Engineer: A lone lysine stands out among the leucines and polar residues at this site on ribonuclease VapC from Neolewinella.

The target sequence is: MISYFDTSVLLAALITKHELHDKAKLTLQKALSSGTAVSTTTHAYAELYRNITKPTKFGIHLSPAAAAETIINGIGNLLTIVELTKADYEAAISRCSELGLMSSVIYDALHYEAALKAGAEVLYTDNLRDFTRLQLEGETMRIEGIR

The starting minibinder is: QQEEDDAEFLADFFLLQLDIFSDSNPDAKFILEKLKETEDAEDFIKNSELFELFASLFRAFFGDNFTEEKIKSVIRAAVEILQ

Folding the sequences together gives this model.
């Protein structure tokens, strides 16, 4: 069973003091232990770096060097990383346009398109409503929260 | 403080990796079990066979860009997390 994890769940799994840390970590651990592909996208690399290197309400952040090792070697060695091409960006834009969705939803659409490209049967996110809105009729990938 | 935060994040991820691979890698299983049994991280660090095995596994996952002092900090964080 191929699964996809968006940045919100990965971030929660990385930040020990995140309110959803235990749930995100357990969800990720269960998926990785199943022996099937667990995926995310190259776009998540940028989002993770931005979020884990800046001061947060959690009172801690990673140095640039530790963030690079965590993302490139940690995430990169555990997950299948879906690369986003020009065509994938165009598909994400077309999806948002067809659904009348605007602004920052484009970043969620990049995740959604990457999940489809990976053949994911389930997409895990902390933003359940946002990803459910991206689903077109006939698409069967499940969208699941981490509660 | 930054070094301790870094070590905590790296340790948490390394512990996850050891758990995932423990069914297929006897060294990963052994190190994870030894970490769980450890009450004082300095006892683990002073045991050169445990330290070198931990360091070998850690470098296999995260690469060679870590000093021994950084790996010791990761061990201390890992023992603390498991308590």
């Amino acid at each position: 069973m191929i699964s996809y994890f968006d940045t919100s769940v990965l971030l929660a799994a990385l930040i020990t003091k995140h309110e959803l840390h235990d749930k995100a970590k357990l969800t990720l651990q269960k998926a990785l232990s199943s022996g099937t592909a667990v995926s995310t996208t190259t776009h998540a690399y940028a989002e993770l770096y931005r979020n884990i290197t800046k001061p947060t309400k959690f009172g801690i952040h990673l140095s640039p060097a530790a963030a690079a090792e965590t993302i490139i070697n940690g995430i990169g060695n555990l997950l299948t990383i879906v690369e986003l091409t020009k065509a994938d960006y165009e598909a994400a834009i077309s999806r948002c346009s067809e659904l009348g969705l605007m602004s920052s939803v484009i970043y969620d659409a990049l995740h959604y398109e990457a999940a489809l490209k990976a053949g994911a049967e389930v997409l895990y996110t902390d933003n359940l409503r946002d990803f459910t809105r991206l689903q077109l009729e006939g698409e069967t990938m499940r969208i699941e929260g981490i509660r | 403080q930054q070094e301790e935060d870094d070590a905590e994040f790296l340790a948490d991820f390394f512990l996850l990796q050891l758990d995932i691979f423990s069914d297929s890698n006897p060294d990963a299983k052994f190190i994870l079990e030894k970490l769980k049994e450890t009450e004082d991280a300095e006892d683990f660090i002073k045991n050169s066979e445990l330290f070198e095995l931990f360091a070998s596994l850690f470098r296999a996952f995260f690469g060679d860009n870590f000093t021994e002092e950084k790996i010791k900090s990761v061990i201390r964080a890992a023992v603390e997390i498991l308590q």

What can we know about the pair?

Analyst: Only what a model predicts, since structures and effects on binding are all computed, never measured. The starting design, our first incumbent, has no reliable placement on the target.

Engineer: Briefly, how does the binder mutation Q2N change binding?

Analyst: Predicted binding stays about the same. Shortening this amide in the binder's first helix leaves the pose unresolved.

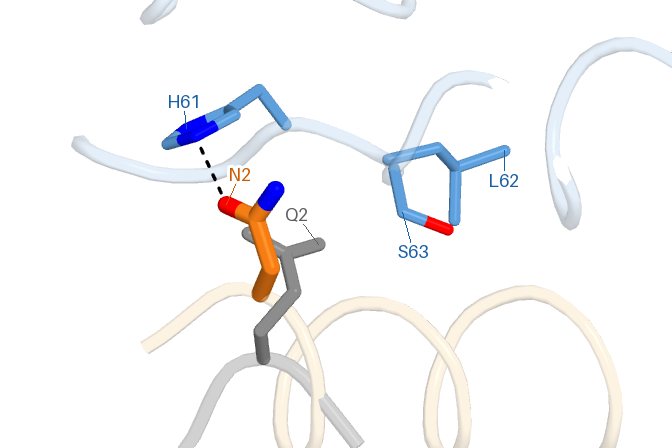
Q2N near target H61, L62 and S63, with the old side chain gray, the new one orange and target residues blue. In every panel, a dashed line is a polar contact in that particular model; the discussion ignores those that don't recur across predictions.

Engineer: Should F13Y+F62Y bind worse than the incumbent?

Analyst: No, it should bind about equally, although contacts now appear. Y13 lies against target L14 and G74, hydrogen bonding to the G74 backbone. Y62, in the fourth helix, rests on target T70 and bonds to N73 through its own backbone. Neither is kept.

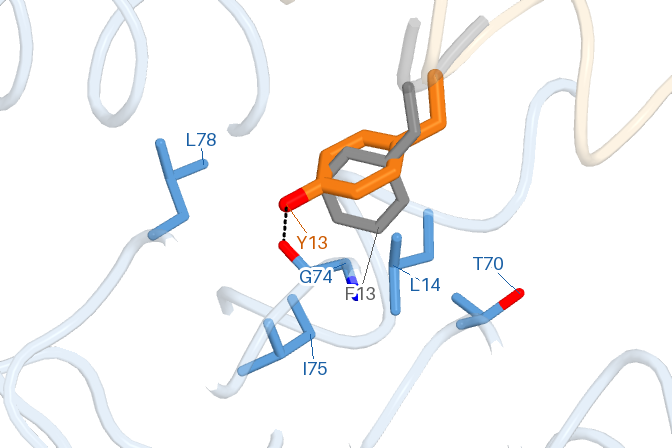
F13Y beside target L14, T70, G74, I75 and L78.

Engineer: True or false: I20T changes binding very little.

Analyst: True, as modelled. The smaller, more polar threonine meets target L32, but the starting design remains the incumbent.

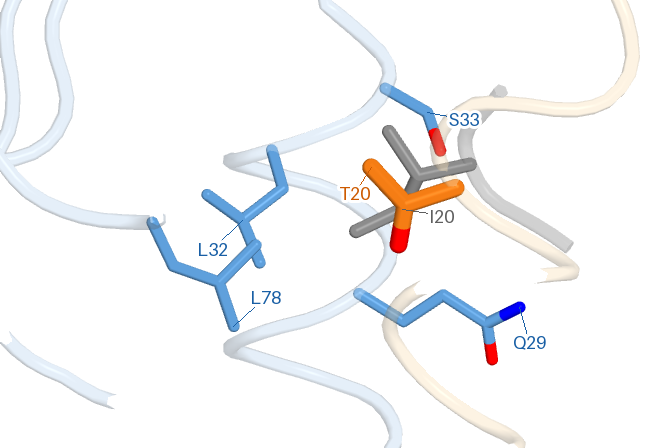
I20T beside target Q29, L32, S33 and L78.

Engineer: Does F13N improve binding, or is it a liability?

Analyst: It's a predicted liability. Neither version settles into a pose, so contacts can't explain it, though losing a large hydrophobic surface is a plausible cause.

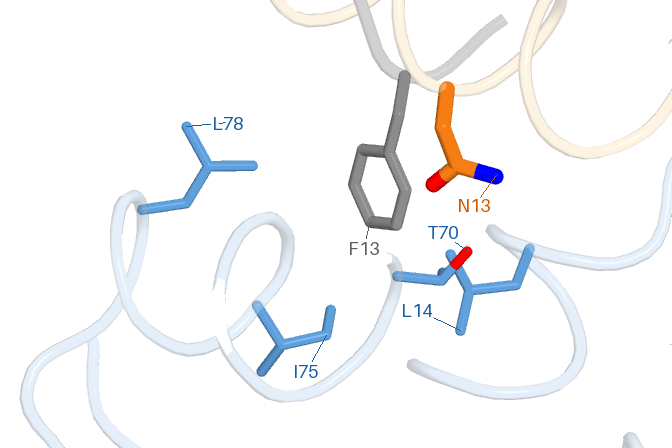
F13N near target L14, T70, I75 and L78.

Engineer: What does F62L do to binding?

Analyst: It boosts predicted binding and becomes the incumbent. The design now has a pose, with binder L62 just brushing target E69, T70, N73 and G74. Leucine may fit there more easily than a ring, though such light contact explains little.

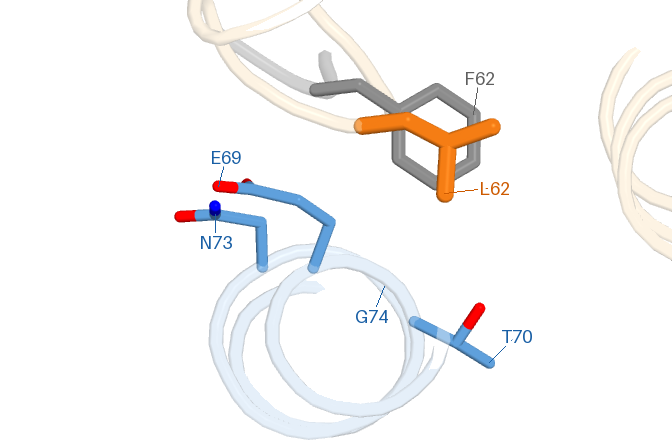
F62L beside target E69, T70, N73 and G74.

Engineer: Would we expect weaker binding from D19E?

Analyst: No, about the same is expected. Either acid hydrogen bonds to target Q29, so the extra length seems tolerated. Binder F9 also picks up target T70, but we keep D19.

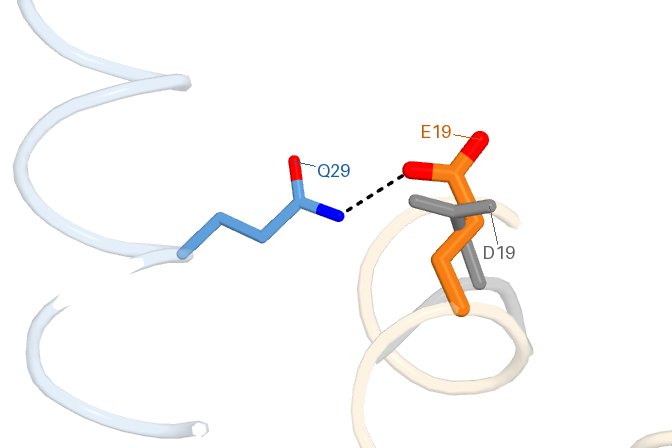
D19E beside target Q29.

Engineer: True or false: D12K makes little difference.

Analyst: False; predicted binding deteriorates. Binder D12 hydrogen bonds to target T16, whereas lysine only leans on it. Reversing the charge may also be unwelcome near target K25.

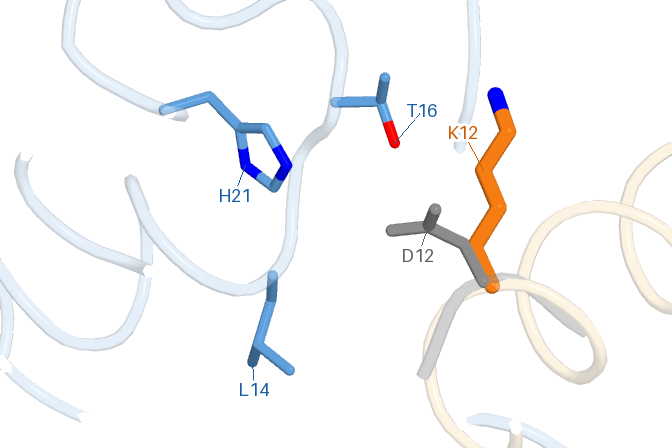
D12K beside target L14, T16 and H21.

Engineer: Is D5Q+S22K a help or a hindrance?

Analyst: A help in the predictions, and both mutations join the incumbent. Position 5 grazes the target's G59 to L62 loop before and after, position 22 has no lasting contact either way, and binder F13 loses target L78. The pair makes an acidic binder less negative, but the contacts don't explain the gain, and neither mutation can take the credit alone.

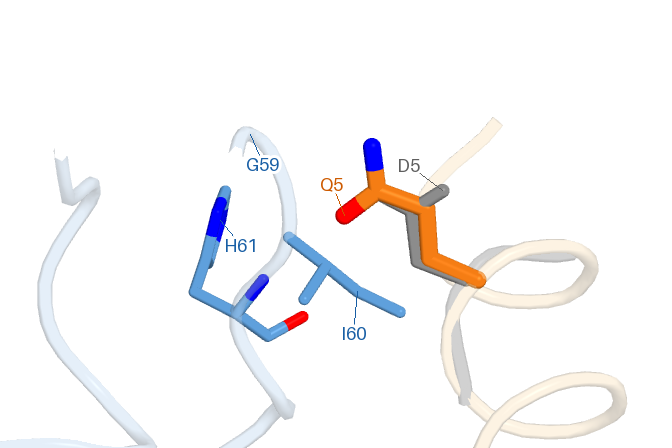
D5Q beside target G59, I60 and H61.

Engineer: How does L10F+N65K affect binding?

Analyst: It sharply erodes predicted binding. Binder L10 only skims target A66 and T70, while phenylalanine presses on both and on E69. In a binder loop, N65 hydrogen bonds to target E69; lysine keeps the contact but loses the bond, despite its opposite charge. Crowding or the lost bond could be responsible.

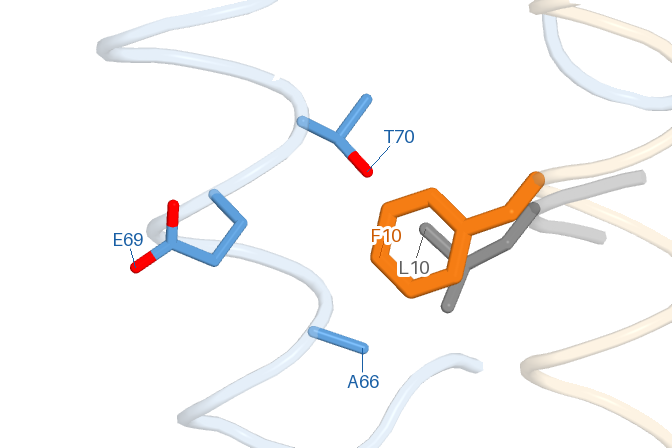
L10F beside target A66, E69 and T70.

Engineer: Should F9R+F21M fall behind the incumbent?

Analyst: Yes, far behind in predicted binding. Binder F9 sits against target L14, L62 and T70, and binder F21 against L78; with both replaced, no dependable pose remains. A charge among those leucines is probably costly, but methionine may share the blame.

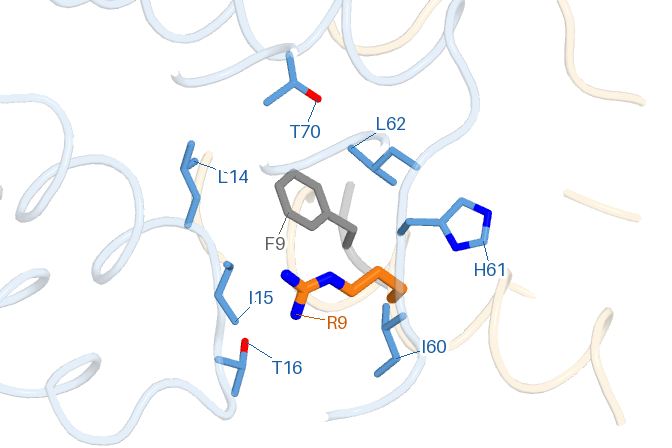
F9R near target L14, T16, I60, L62 and T70.

Engineer: True or false: I20V hardly alters binding.

Analyst: False; modelled binding weakens. Both residues contact target Q29 and L32, but valine may cover them less well. Binder D12 gains a hydrogen bond to target H21 and a salt bridge to K25, without making up the difference. The neutral result for threonine came against an incumbent with no settled pose.

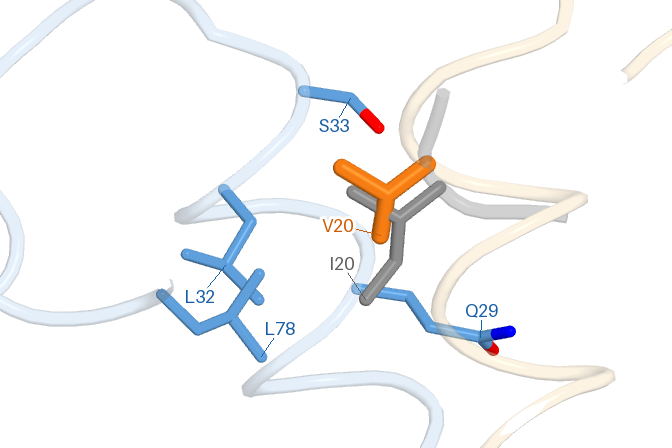
I20V beside target Q29, L32, S33 and L78.

Engineer: Is the binder's L62S an improvement or a liability?

Analyst: A large predicted liability. Serine still grazes target E69 and N73 but loses T70 and G74, while binder F13 and Q17 pick up target L78. With so little direct contact, leucine may matter partly by supporting the binder's own helices.

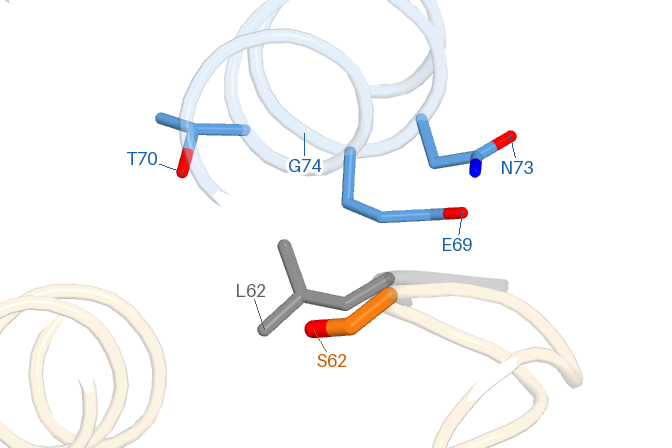
Binder L62S beside target E69, T70, N73 and G74.

Engineer: What does I20L do?

Analyst: It erodes predicted binding. Leucine keeps target Q29 and L32 and adds L78, so lost partners can't be the reason. Isoleucine's particular shape may suit this pose better.

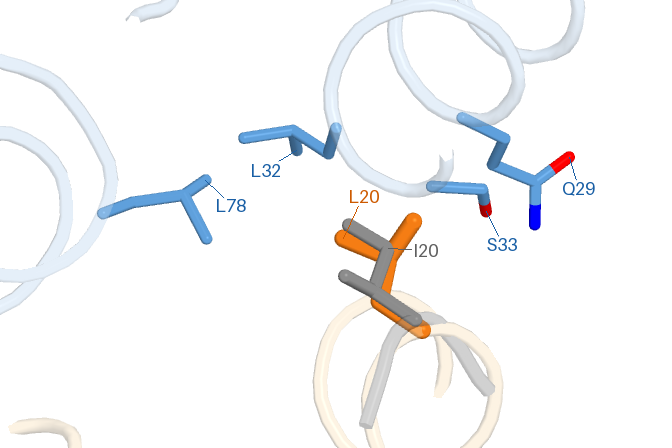
I20L beside target Q29, L32, S33 and L78.

Engineer: Should Q2S bind worse than the incumbent?

Analyst: Yes, it is expected to. Binder Q2 now hydrogen bonds to the backbone and side chain of target H61 and rests against S63. Serine holds none of these, presumably for lack of reach, and a new bond from binder Q5 to the target's G59 backbone doesn't compensate.

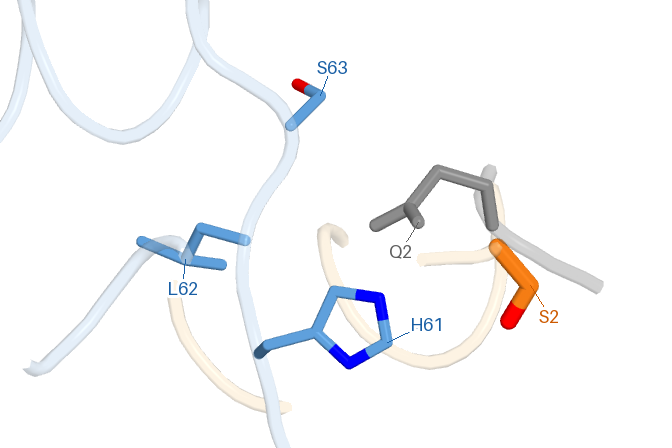
Q2S near target H61, L62 and S63.

Engineer: True or false: F9I leaves binding nearly unchanged.

Analyst: False; predicted binding improves greatly, making this the incumbent. Phenylalanine contacts target L14, L62 and T70, whereas isoleucine lies along I60, H61 and L62. The smaller hydrophobe may let the helix settle against that loop. Binder Q2 adds packing on H61, and E8 takes over from D12 in hydrogen bonding to target T16, though binder L16 loses target K25.

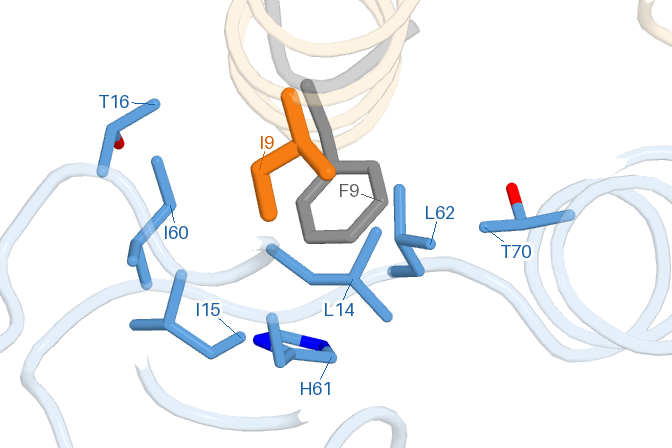
F9I beside target L14, T16, I60, H61, L62 and T70.

Engineer: Does F13M+L62R help or hurt?

Analyst: It hurts badly in the model. Methionine keeps F13's contacts with target L14, G74 and L78 but trades T70 for I75. Arginine swaps leucine's light contacts for a bond from its backbone to target N73. Binder E8, I9 and N65 each lose contact with a partner, suggesting a wider shift that can't be pinned on either mutation.

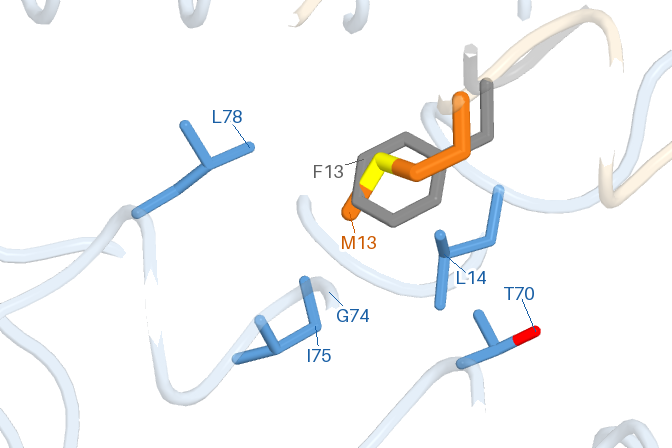
F13M beside target L14, T70, G74, I75 and L78.

Engineer: How does binding respond to D12E?

Analyst: It is predicted to drop steeply. Both acids touch target T16, hydrogen bond to H21 and form a salt bridge with K25, so the contacts offer little explanation. Glutamate also presses on H21, and its extra carbon may strain a snug polar arrangement.

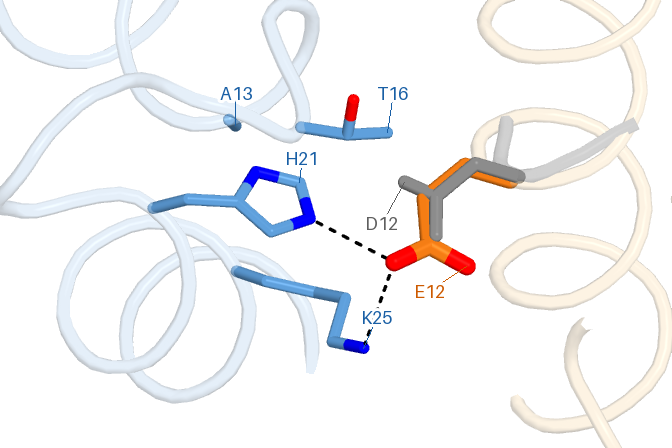
D12E beside target A13, T16, H21 and K25.

Engineer: Is F13K likely to bind worse than the incumbent?

Analyst: Yes, far worse by prediction. Binder F13 covers target L14, T70, G74 and L78, and with lysine the design has no reliable pose. Along with the asparagine result, this suggests the patch needs a large nonpolar face.

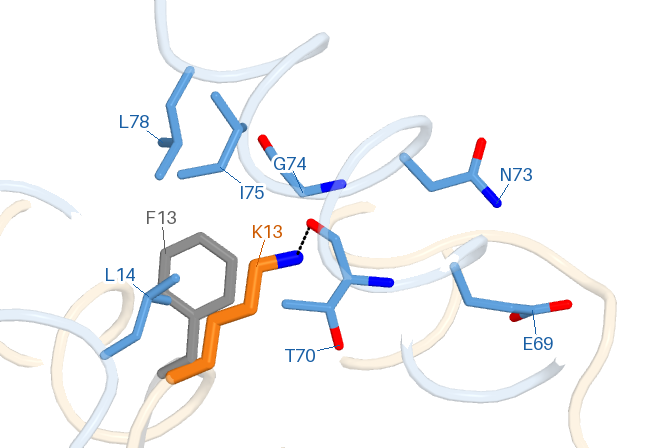
F13K near target L14, T70, G74, I75 and L78.

Engineer: True or false: D19P+G63I has little effect.

Analyst: False; computed binding deteriorates severely. Proline touches target Q29 without aspartate's hydrogen bond and may distort the first helix. In the binder loop, G63 skims target E69 and N73; isoleucine lies against E69, while binder N65 and F66 lose it. New contacts from binder F13 and L16 don't offset the loss, which either mutation could cause.

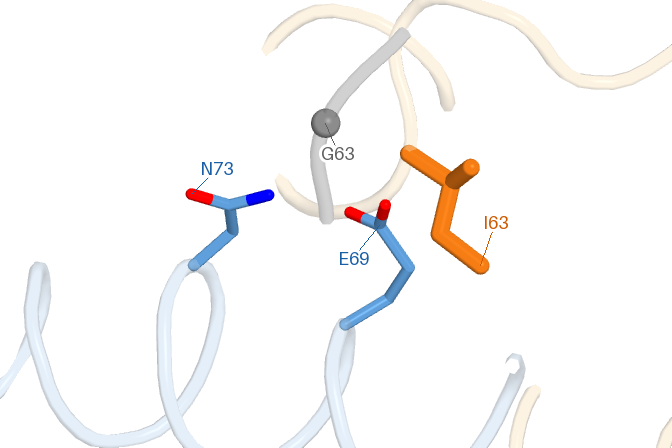
G63I beside target E69 and N73.

Engineer: Which design comes out best overall?

Analyst: The one carrying D5Q+F9I+S22K+F62L. It has a confidently modelled interface and is predicted to bind far better than the start.

Its sequence is: QQEEQDAEILADFFLLQLDIFKDSNPDAKFILEKLKETEDAEDFIKNSELFELFASLFRAFLGDNFTEEKIKSVIRAAVEILQ

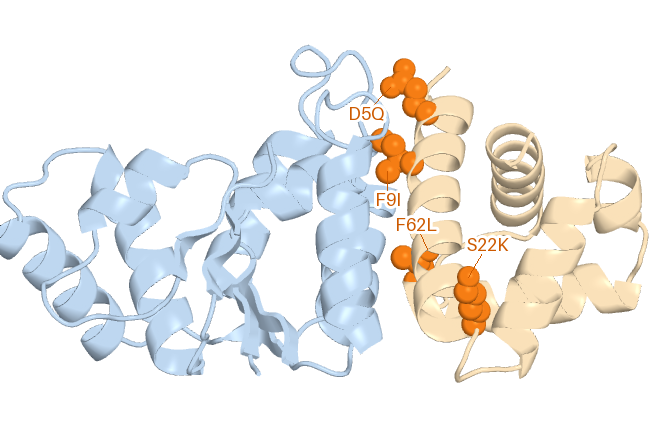
The final complex, with the target pale blue, the binder pale orange and side chains that differ from the start as orange spheres.

Engineer: So what does this target want from a binder?

Analyst: The predictions favor one helix carrying most of the interface, with polar anchors around well-fitted hydrophobes. Binder Q2 and Q5 hydrogen bond to target H61, D6 to S63, and E8 to T16. Position 12 favors a short acid, aspartate, facing target H21 and K25, while either acid at 19 reaches Q29.

The favored hydrophobes are isoleucine at 9 against the target's I60 to L62 loop, an aromatic ring at 13 over L14 and L78, and isoleucine at 20 against Q29 and L32. Binder L16 and F21 extend that surface, and N65 and F66 rest on target E69. At binder position 62, leucine is preferred despite its slight contact.

The predictions argue against asparagine or lysine at 13, serine at 2 or 62, and lysine or glutamate at 12. Arginine at 9 or 62, proline at 19, and added bulk at 10 or 63 are suspect, but appear only in paired mutations. Even conservative swaps at 12 and 20 lose predicted binding while keeping their partners, so exact fit seems to matter more than extra contact.